The target is a multi-ubiquitin domain-containing protein from Bradyrhizobium, possibly a single domain of it: MTSQAIEDTEKKPDDHGKDFVEVSIDGKPKSIHRGSYTLPDLKQALGVDASLDLDVIEKDGAFHTIGDNERTTVKEGEKFISHVKKGGSS

The starting binder is a nanobody, numbered sequentially along its chain: QVQLVESGGGSVQAGGSLRLSCVASGDTFSIYTMGWFRQAPGKEREGVAALLVRFGYTYYADSVKGRFTVSLDNAKNTVYLQMNSLKPEDTALYYCAASKDYVRNASIASDYDYWGQGTQVTVSA

In silico complex, binder last:
Amino acid sequence: MTSQAIEDTEKKPDDHGKDFVEVSIDGKPKSIHRGSYTLPDLKQALGVDASLDLDVIEKDGAFHTIGDNERTTVKEGEKFISHVKKGGSS
Amino acid sequence: QVQLVESGGGSVQAGGSLRLSCVASGDTFSIYTMGWFRQAPGKEREGVAALLVRFGYTYYADSVKGRFTVSLDNAKNTVYLQMNSLKPEDTALYYCAASKDYVRNASIASDYDYWGQGTQVTVSA
């Protein structure tokens, strides 16, 4: 054992959520892992049905509908809205 | 349909506060977004603040961020605009607006279906 290996002989889990951020989905808070998501993975993490569209709210007030091939970097405080696709009316 | 009536305008000195009210009546359950707009003489109408009624998300123009707060009292069908630290450049006719559909940008007037008559706010230097 080298001297650098003496840090801690017993490992302590350091899992108190520093990799998780709070976001909002349809007005409700949700804690999800920070980072880059495909759209299907993001919907799953947010609890959004795969058949719905997902918007992220931009800082300038614009609503951006996330595209099927678009990756989303999730950060603290992101606001998401789910909605049915246009054309579902009778 | 939806009717909107604003109140609470008036004259104050710079640094003062006012609270505007917008009472909605009619088919209010269909409202998706409430917004506040203002128009000074000779200028375009500009978005000031908005609230997505169902989700509680809010938007503020950079010029009012930190000074203005939009809020909703569901029991009274009333949206408020609390205006603090008022400046002479806040002088304008303030309008309440509502949309029944999802808006693409909360600050764009053409996305709103219903409008009040406006209430004047005048801020003296």
């Amino acid at each position: 054992m080298t001297s650098q290996a003496i840090e801690d002989t017993e490992k302590k889990p350091d899992d108190h959520g520093k990799d998780f951020v709070e976001v909002s989905i349809d007005g409700k808070p949700k804690s999800i892992h920070r980072g880059s998501y495909t759209l299907p993975d993001l919907k799953q993490a947010l609890g959004v049905d795969a058949s719905l569209d997902l918007d992220v709210i931009e800082k300038d007030g614009a609503f951006h509908t996330i595209g099927d091939n678009e990756r989303t970097t999730v950060k603290e405080g992101e606001k998401f809205i789910s909605h049915v696709k246009k054309g579902g009316s009778s | 349909q939806v009717q909107l009536v604003e109140s609470g305008g008036g004259s104050v000195q710079a640094g003062g506060s006012l609270r505007l009210s917008c009472v909605a009546s009619g088919d209010t359950f269909s409202i998706y977004t409430m917004g506040w707009f203002r128009q000074a003489p000779g200028k375009e109408r500009e978005g000031v603040a908005a609230l997505l009624v169902r989700f509680g998300y809010t938007y503020y123009a950079d010029s009012v961020k930190g000074r203005f707060t939009v809020s909703l009292d569901n029991a009274k069908n009333t949206v408020y605009l609390q205006m603090n630290s008022l400046k002479p450049e806040d002088t304008a006719l303030y309008y309440c607006a509502a949309s029944k559909d999802y808006v693409r940008n909360a600050s764009i007037a053409s996305d709103y279906d219903y409008w009040g008559q406006g209430t004047q706010v005048t801020v003296s230097a």

However plausible they look, all structures and binding effects here are computed predictions, not measurements.

Is mutating the binder's Phe55 to Ser and Tyr102 to Arg predicted to harm or help the complex?

Result: Harmful, relative to the starting design, which serves as the reference until a variant beats it. In the reference, Phe55 in CDR2 rests against target Asp26 and Ile81, while Tyr102 in CDR3 hydrogen-bonds to target Asp55 and touches Phe63. The variant cannot be placed reliably on the target, and neither mutation can be singled out.

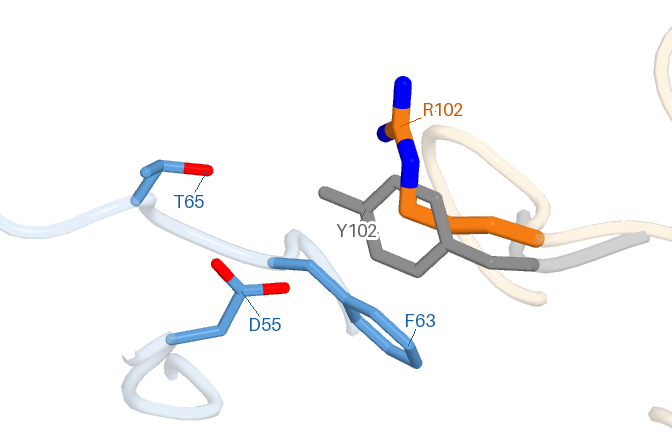
Tyr102 to Arg, overlaid on the earlier pose, with the old side chain gray, the new one orange and target Asp55, Phe63 and Thr65 blue. Throughout, dashed lines are the polar contacts of just the one model drawn; the description keeps to bonds found in a majority of the models.

Does Ala106 to Gly in CDR3 leave the binder's predicted affinity intact?

Result: No, predicted affinity drops. Ala106 makes a backbone-to-backbone hydrogen bond with target Gly61, and the variant has no dependable pose. Glycine could form the same bond, but its flexibility may make the loop harder to hold in place.

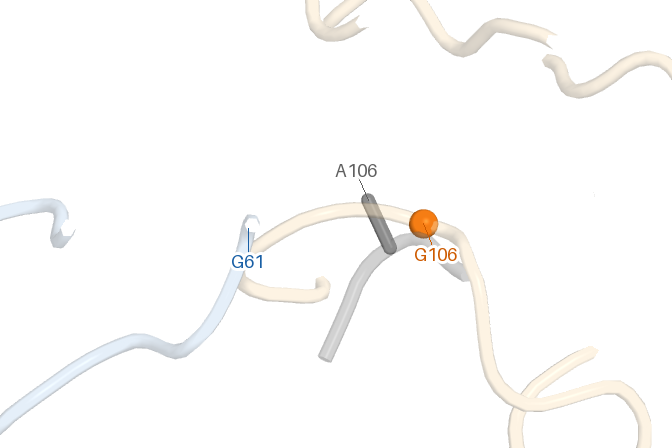
Ala106 to Gly, overlaid on the earlier pose, beside target Gly61.

Is the Tyr59 to Leu variant, in CDR2, predicted to strengthen or weaken binding?

Result: Neither; predicted binding stays about the same. Tyrosine lies against target Asp60 and Gly61, whereas leucine touches target Ile57 and Gly61. The new hydrophobic contact may simply offset the lost one. The reference is unchanged.

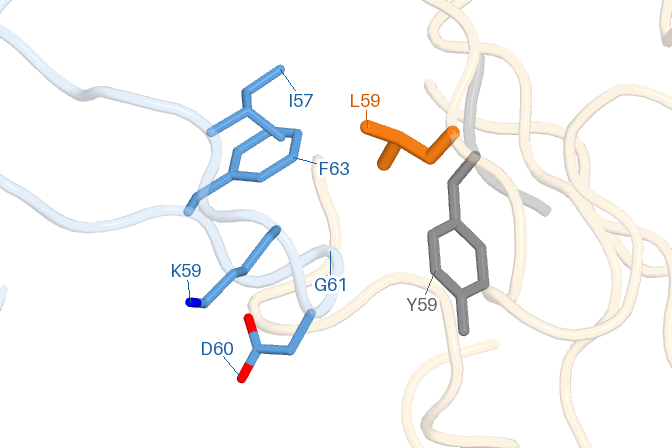
Tyr59 to Leu among target Ile57, Asp60 and Gly61.

Can Tyr59 to Leu together with Tyr102 to Arg be expected to benefit engagement of the target?

Result: Yes, the predicted benefit is large, and both mutations enter the reference. Leu59 meets target Ile57. Arg102 replaces tyrosine's hydrogen bond to target Asp55 with a salt bridge, keeps the contact with Phe63 and reaches His83. Since Leu59 alone is neutral, pairing a positive side chain with the negative aspartate is the likely source of the gain, though the mutations may cooperate.

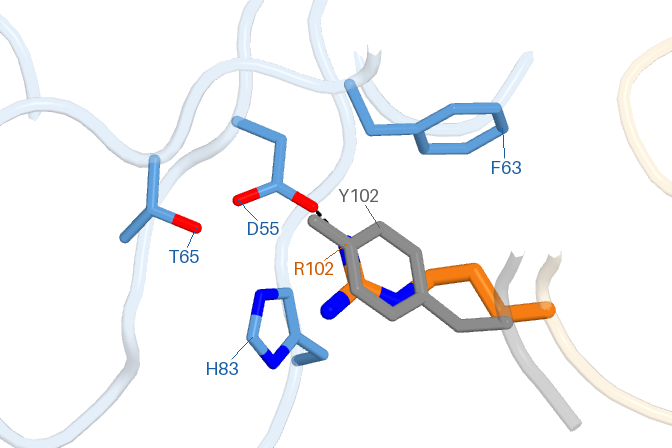
Tyr102 to Arg with target Asp55, Phe63 and His83.

Is Arg102 to Tyr combined with Asn105 to Ser, both in CDR3, predicted to be harmful or helpful?

Result: Very harmful. The reference has the Arg102 salt bridge, and its Asn105 sits against target Gly61 and Ala62. No trustworthy pose emerges for the variant. Losing the charge is a plausible cause, but the shorter serine may also contribute.

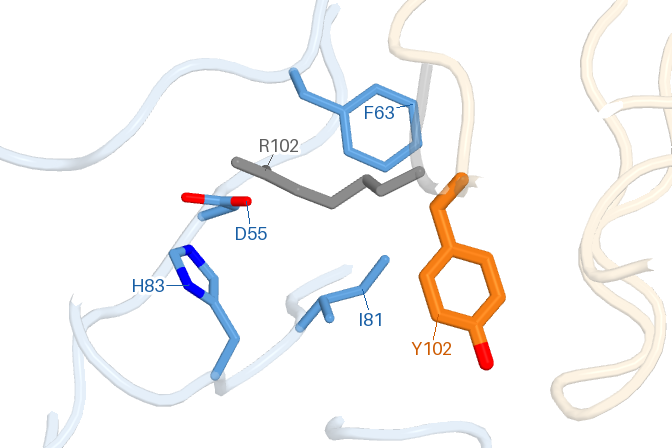
Arg102 to Tyr, overlaid on the earlier pose, near target Asp55, Phe63 and His83.

Does the binder's Tyr57 to Thr, in CDR2, preserve predicted affinity?

Result: No, predicted affinity falls. Tyr57 hydrogen-bonds to the target backbone at Ser24, Asp26, Gly27 and Phe80, and also lies against Lys79 and Ile81. Threonine only grazes this patch, probably because it is too short. A new backbone hydrogen bond from binder Thr58 to target Lys79 does not make up the loss.

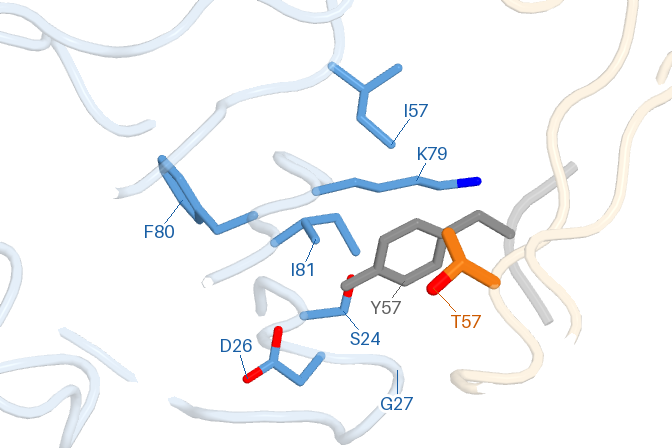
Tyr57 to Thr with target Ser24, Gly27, Lys79, Phe80 and Ile81.

Is the binder's Phe55 to Gln predicted to strengthen or weaken binding?

Result: It is predicted to weaken it greatly. Phenylalanine covers target Asp26, Gly27 and Ile81. Glutamine still reaches Asp26 and Ile81 and adds a hydrogen bond to the backbone of Ser82, but binder Tyr57 loses its hold on target Ser24. A flexible polar chain seems a poor substitute for a ring beside the hydrophobic Ile81.

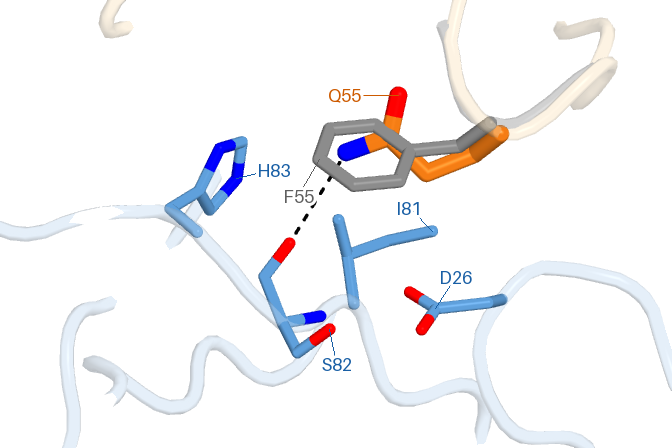
Phe55 to Gln near target Asp26, Ile81 and Ser82, with the old binder overlaid on the new pose.

Can Asn105 to Ile be regarded as beneficial for predicted engagement?

Result: No, it is computed to be strongly detrimental. Asparagine touches target Gly61 and Ala62, and isoleucine keeps only Ala62. That small difference hardly explains so large a loss. A branched, nonpolar side chain may fit poorly against the target's exposed backbone here.

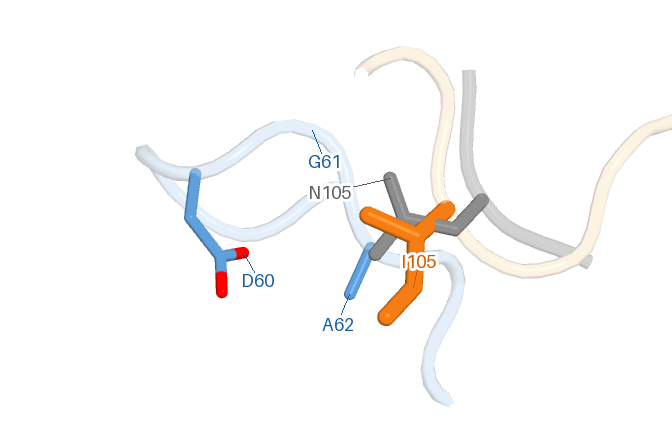
Asn105 to Ile beside target Asp60, Gly61 and Ala62.

Is the binder's Tyr57 to Phe expected to harm or help the complex?

Result: It is expected to do great harm. The ring still lies against target Ser24, Gly27, Lys79 and Ile81, but the hydrogen bonds to the target backbone vanish. With threonine also unfavorable, the site appears to need a hydroxyl held at the end of a long ring. The contacts leave it unclear why phenylalanine fares worse than threonine.

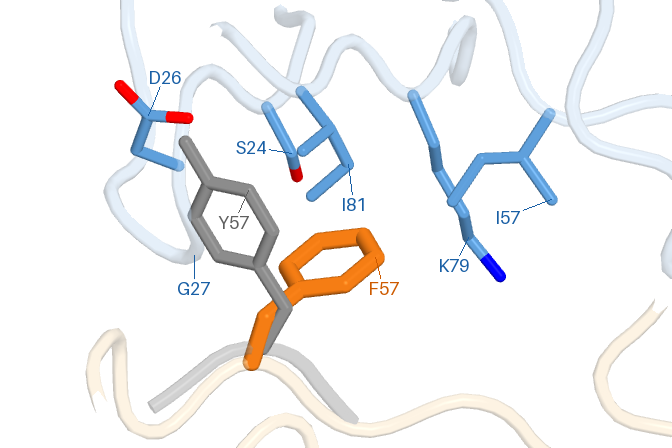
Tyr57 to Phe near target Ser24, Asp26, Gly27 and Ile81, with the old binder overlaid on the new pose.

Does Val103 to Pro in CDR3 leave predicted affinity as it is?

Result: No, predicted affinity increases, and Pro103 joins the reference. Both residues rest on target Phe63, so the contacts do not explain the gain. Proline restricts the backbone and may hold the loop in its binding shape.

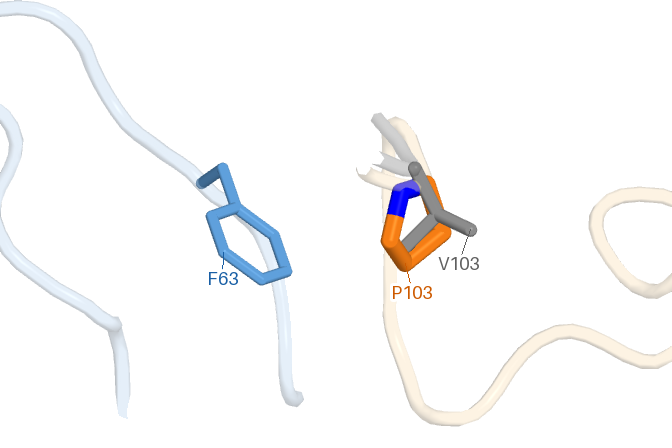
Val103 to Pro against target Phe63.

Is the variant carrying Leu59 to Tyr and Asn105 to His predicted to bind more strongly or more weakly?

Result: More weakly, by prediction. Binder residue 59 leaves target Ile57 for Asp60 and Gly61. His105 keeps the hydrogen bond that Asn105 now makes to the backbone of target Asp60, but binder Ser107 loses its own bond there. Two larger rings may crowd this target loop, though their effects cannot be separated.

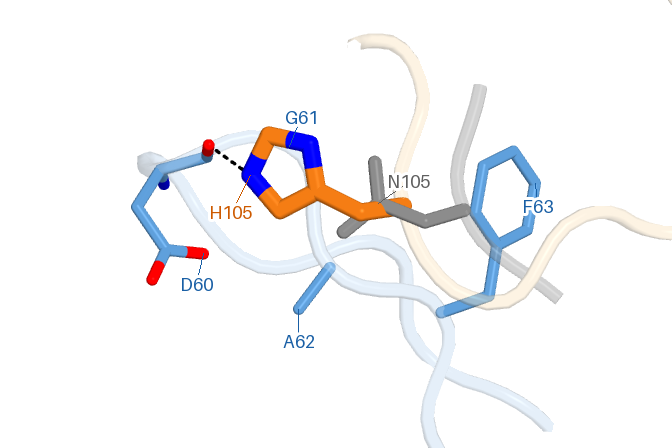
Asn105 to His with target Asp60, Gly61 and Ala62.

Can Tyr32 to Asp in CDR1, paired with Phe55 to Ser, be expected to benefit engagement?

Result: No, the predicted detriment is large. Binder Tyr32 touches target Phe63, whereas aspartate makes no lasting contact. Ser55 keeps target Asp26 but loses Gly27 and Ile81, and binder Tyr57 loses its bonds to target Ser24 and Asp26. Either mutation could be responsible, although the disturbance of Tyr57 echoes the Gln55 variant.

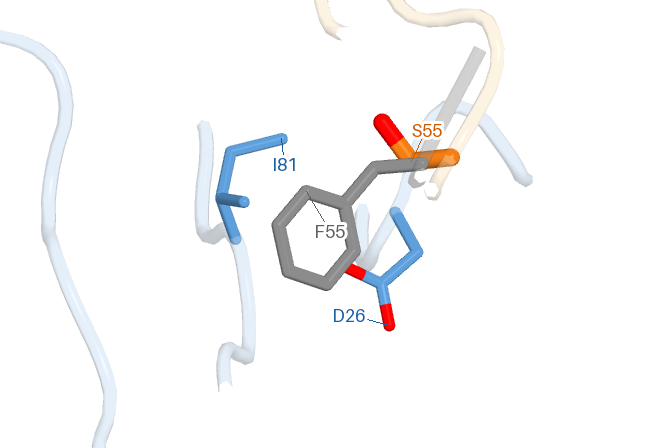
Phe55 to Ser near target Asp26 and Ile81, with the old binder overlaid on the new pose.

Is Arg102 to Tyr, on its own, predicted to be harmful or helpful?

Result: Very harmful. Tyrosine hydrogen-bonds to target Asp55 and touches Phe63 and Ile81, but the salt bridge and a hydrogen bond to target His83 are gone. This variant isolates position 102 and supports arginine as the main source of the earlier gain.

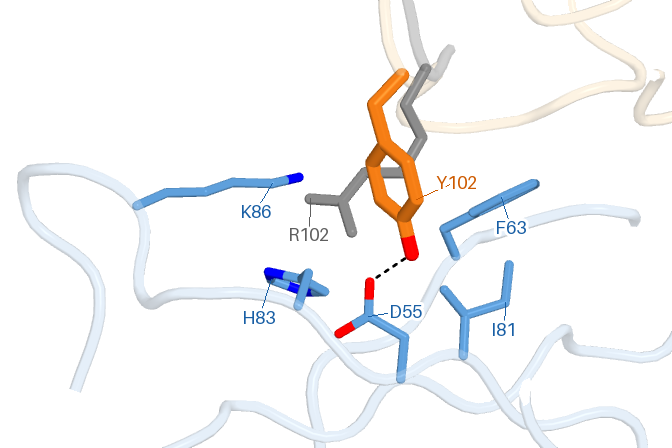
Arg102 to Tyr with target Asp55, Phe63, Ile81 and His83.

Does the binder's Tyr32 to Trp leave predicted affinity intact?

Result: No, predicted affinity declines. Both rings touch target Phe63, so the contacts offer no clear reason. The bulkier tryptophan may be harder to accommodate.

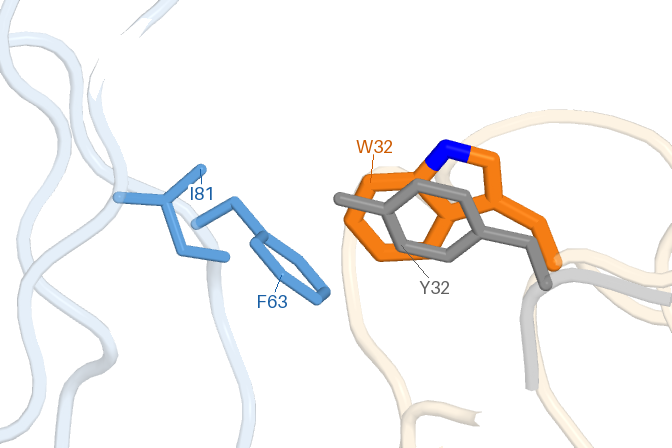
Tyr32 to Trp near target Phe63 and Ile81.

Is the Ala106 to Phe variant predicted to strengthen or weaken binding?

Result: It is predicted to strengthen it, and Phe106 is carried into the reference. The backbone hydrogen bond to target Gly61 survives, and the new residue also packs against that glycine, whose lack of a side chain leaves room for a ring. Binder Leu59 gains contact with target Phe63 as Tyr32 loses it. The added packing plausibly explains the gain.

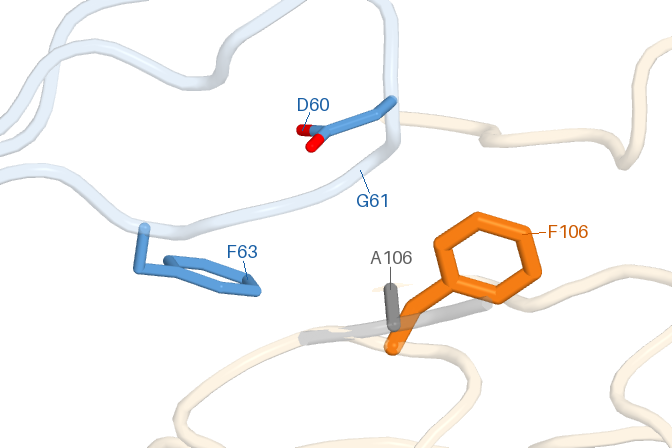
Ala106 to Phe beside target Asp60, Gly61 and Phe63.

Can Tyr32 to Thr with Arg102 to Gln be regarded as beneficial for predicted engagement?

Result: No, the pair is computed to be highly detrimental. Binder Tyr32 only brushes target Ile81 in this reference, and threonine has no persistent contact. Gln102 stays on target Phe63 but, like tyrosine, offers Asp55 only a neutral hydrogen bond. The missing charge is the likelier cause, though neither mutation is tested alone.

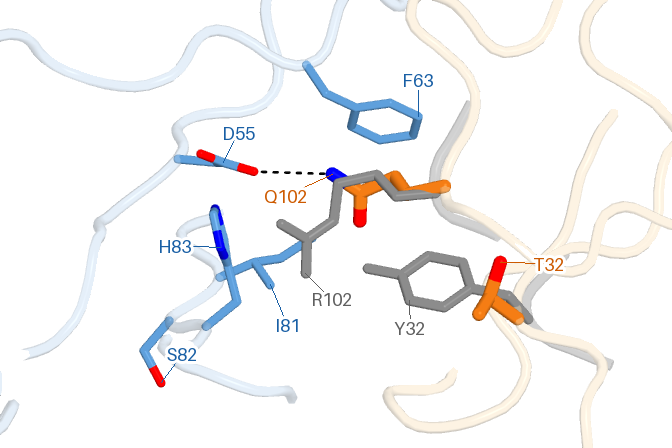
Arg102 to Gln and Tyr32 to Thr, with target Asp55, Phe63 and Ile81.

Is Val53 to Pro in CDR2 predicted to harm or help the complex?

Result: Helpful, and this variant becomes the reference. Neither residue makes sustained contact with the target, so the effect is presumably indirect. Proline may stiffen the loop that presents binder Phe55 and Tyr57.

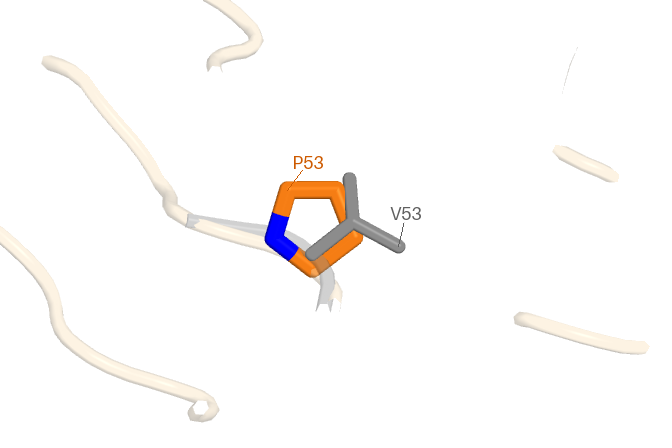
Val53 to Pro, with no target residue close enough to be drawn.

The best design overall carries Val53 to Pro, Tyr59 to Leu, Tyr102 to Arg, Val103 to Pro and Ala106 to Phe. It has a confidently modelled interface and is predicted to bind far better than the start: QVQLVESGGGSVQAGGSLRLSCVASGDTFSIYTMGWFRQAPGKEREGVAALLPRFGYTLYADSVKGRFTVSLDNAKNTVYLQMNSLKPEDTALYYCAASKDRPRNFSIASDYDYWGQGTQVTVSA

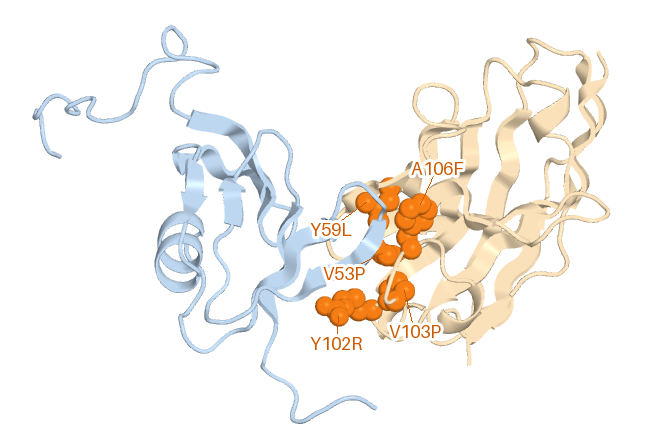
The final complex, with the target pale blue, the binder pale orange and the mutated side chains as orange spheres.

The predictions favor a binder that grips two patches. In CDR2, Tyr57 supplies both a ring and hydrogen bonds to the target backbone around Ser24, Asp26, Gly27 and Phe80, while the hydrophobic ring of Phe55 covers target Ile81. In CDR3, a positive Arg102 pairs with target Asp55, and the backbones of Arg104 and Phe106 bond to target Phe63 and Gly61. A small polar Asn105 and an aromatic Phe106 suit the surface around target Gly61, and nonpolar Leu52, Leu59 and Pro103 gather around target Phe63. Prolines at binder positions 53 and 103 are favored, perhaps for their rigidity.

The predictions argue against a neutral residue at binder position 102, a polar one at 55, shortening Tyr57 or removing its hydroxyl, isoleucine at 105, glycine at 106 and tryptophan at 32.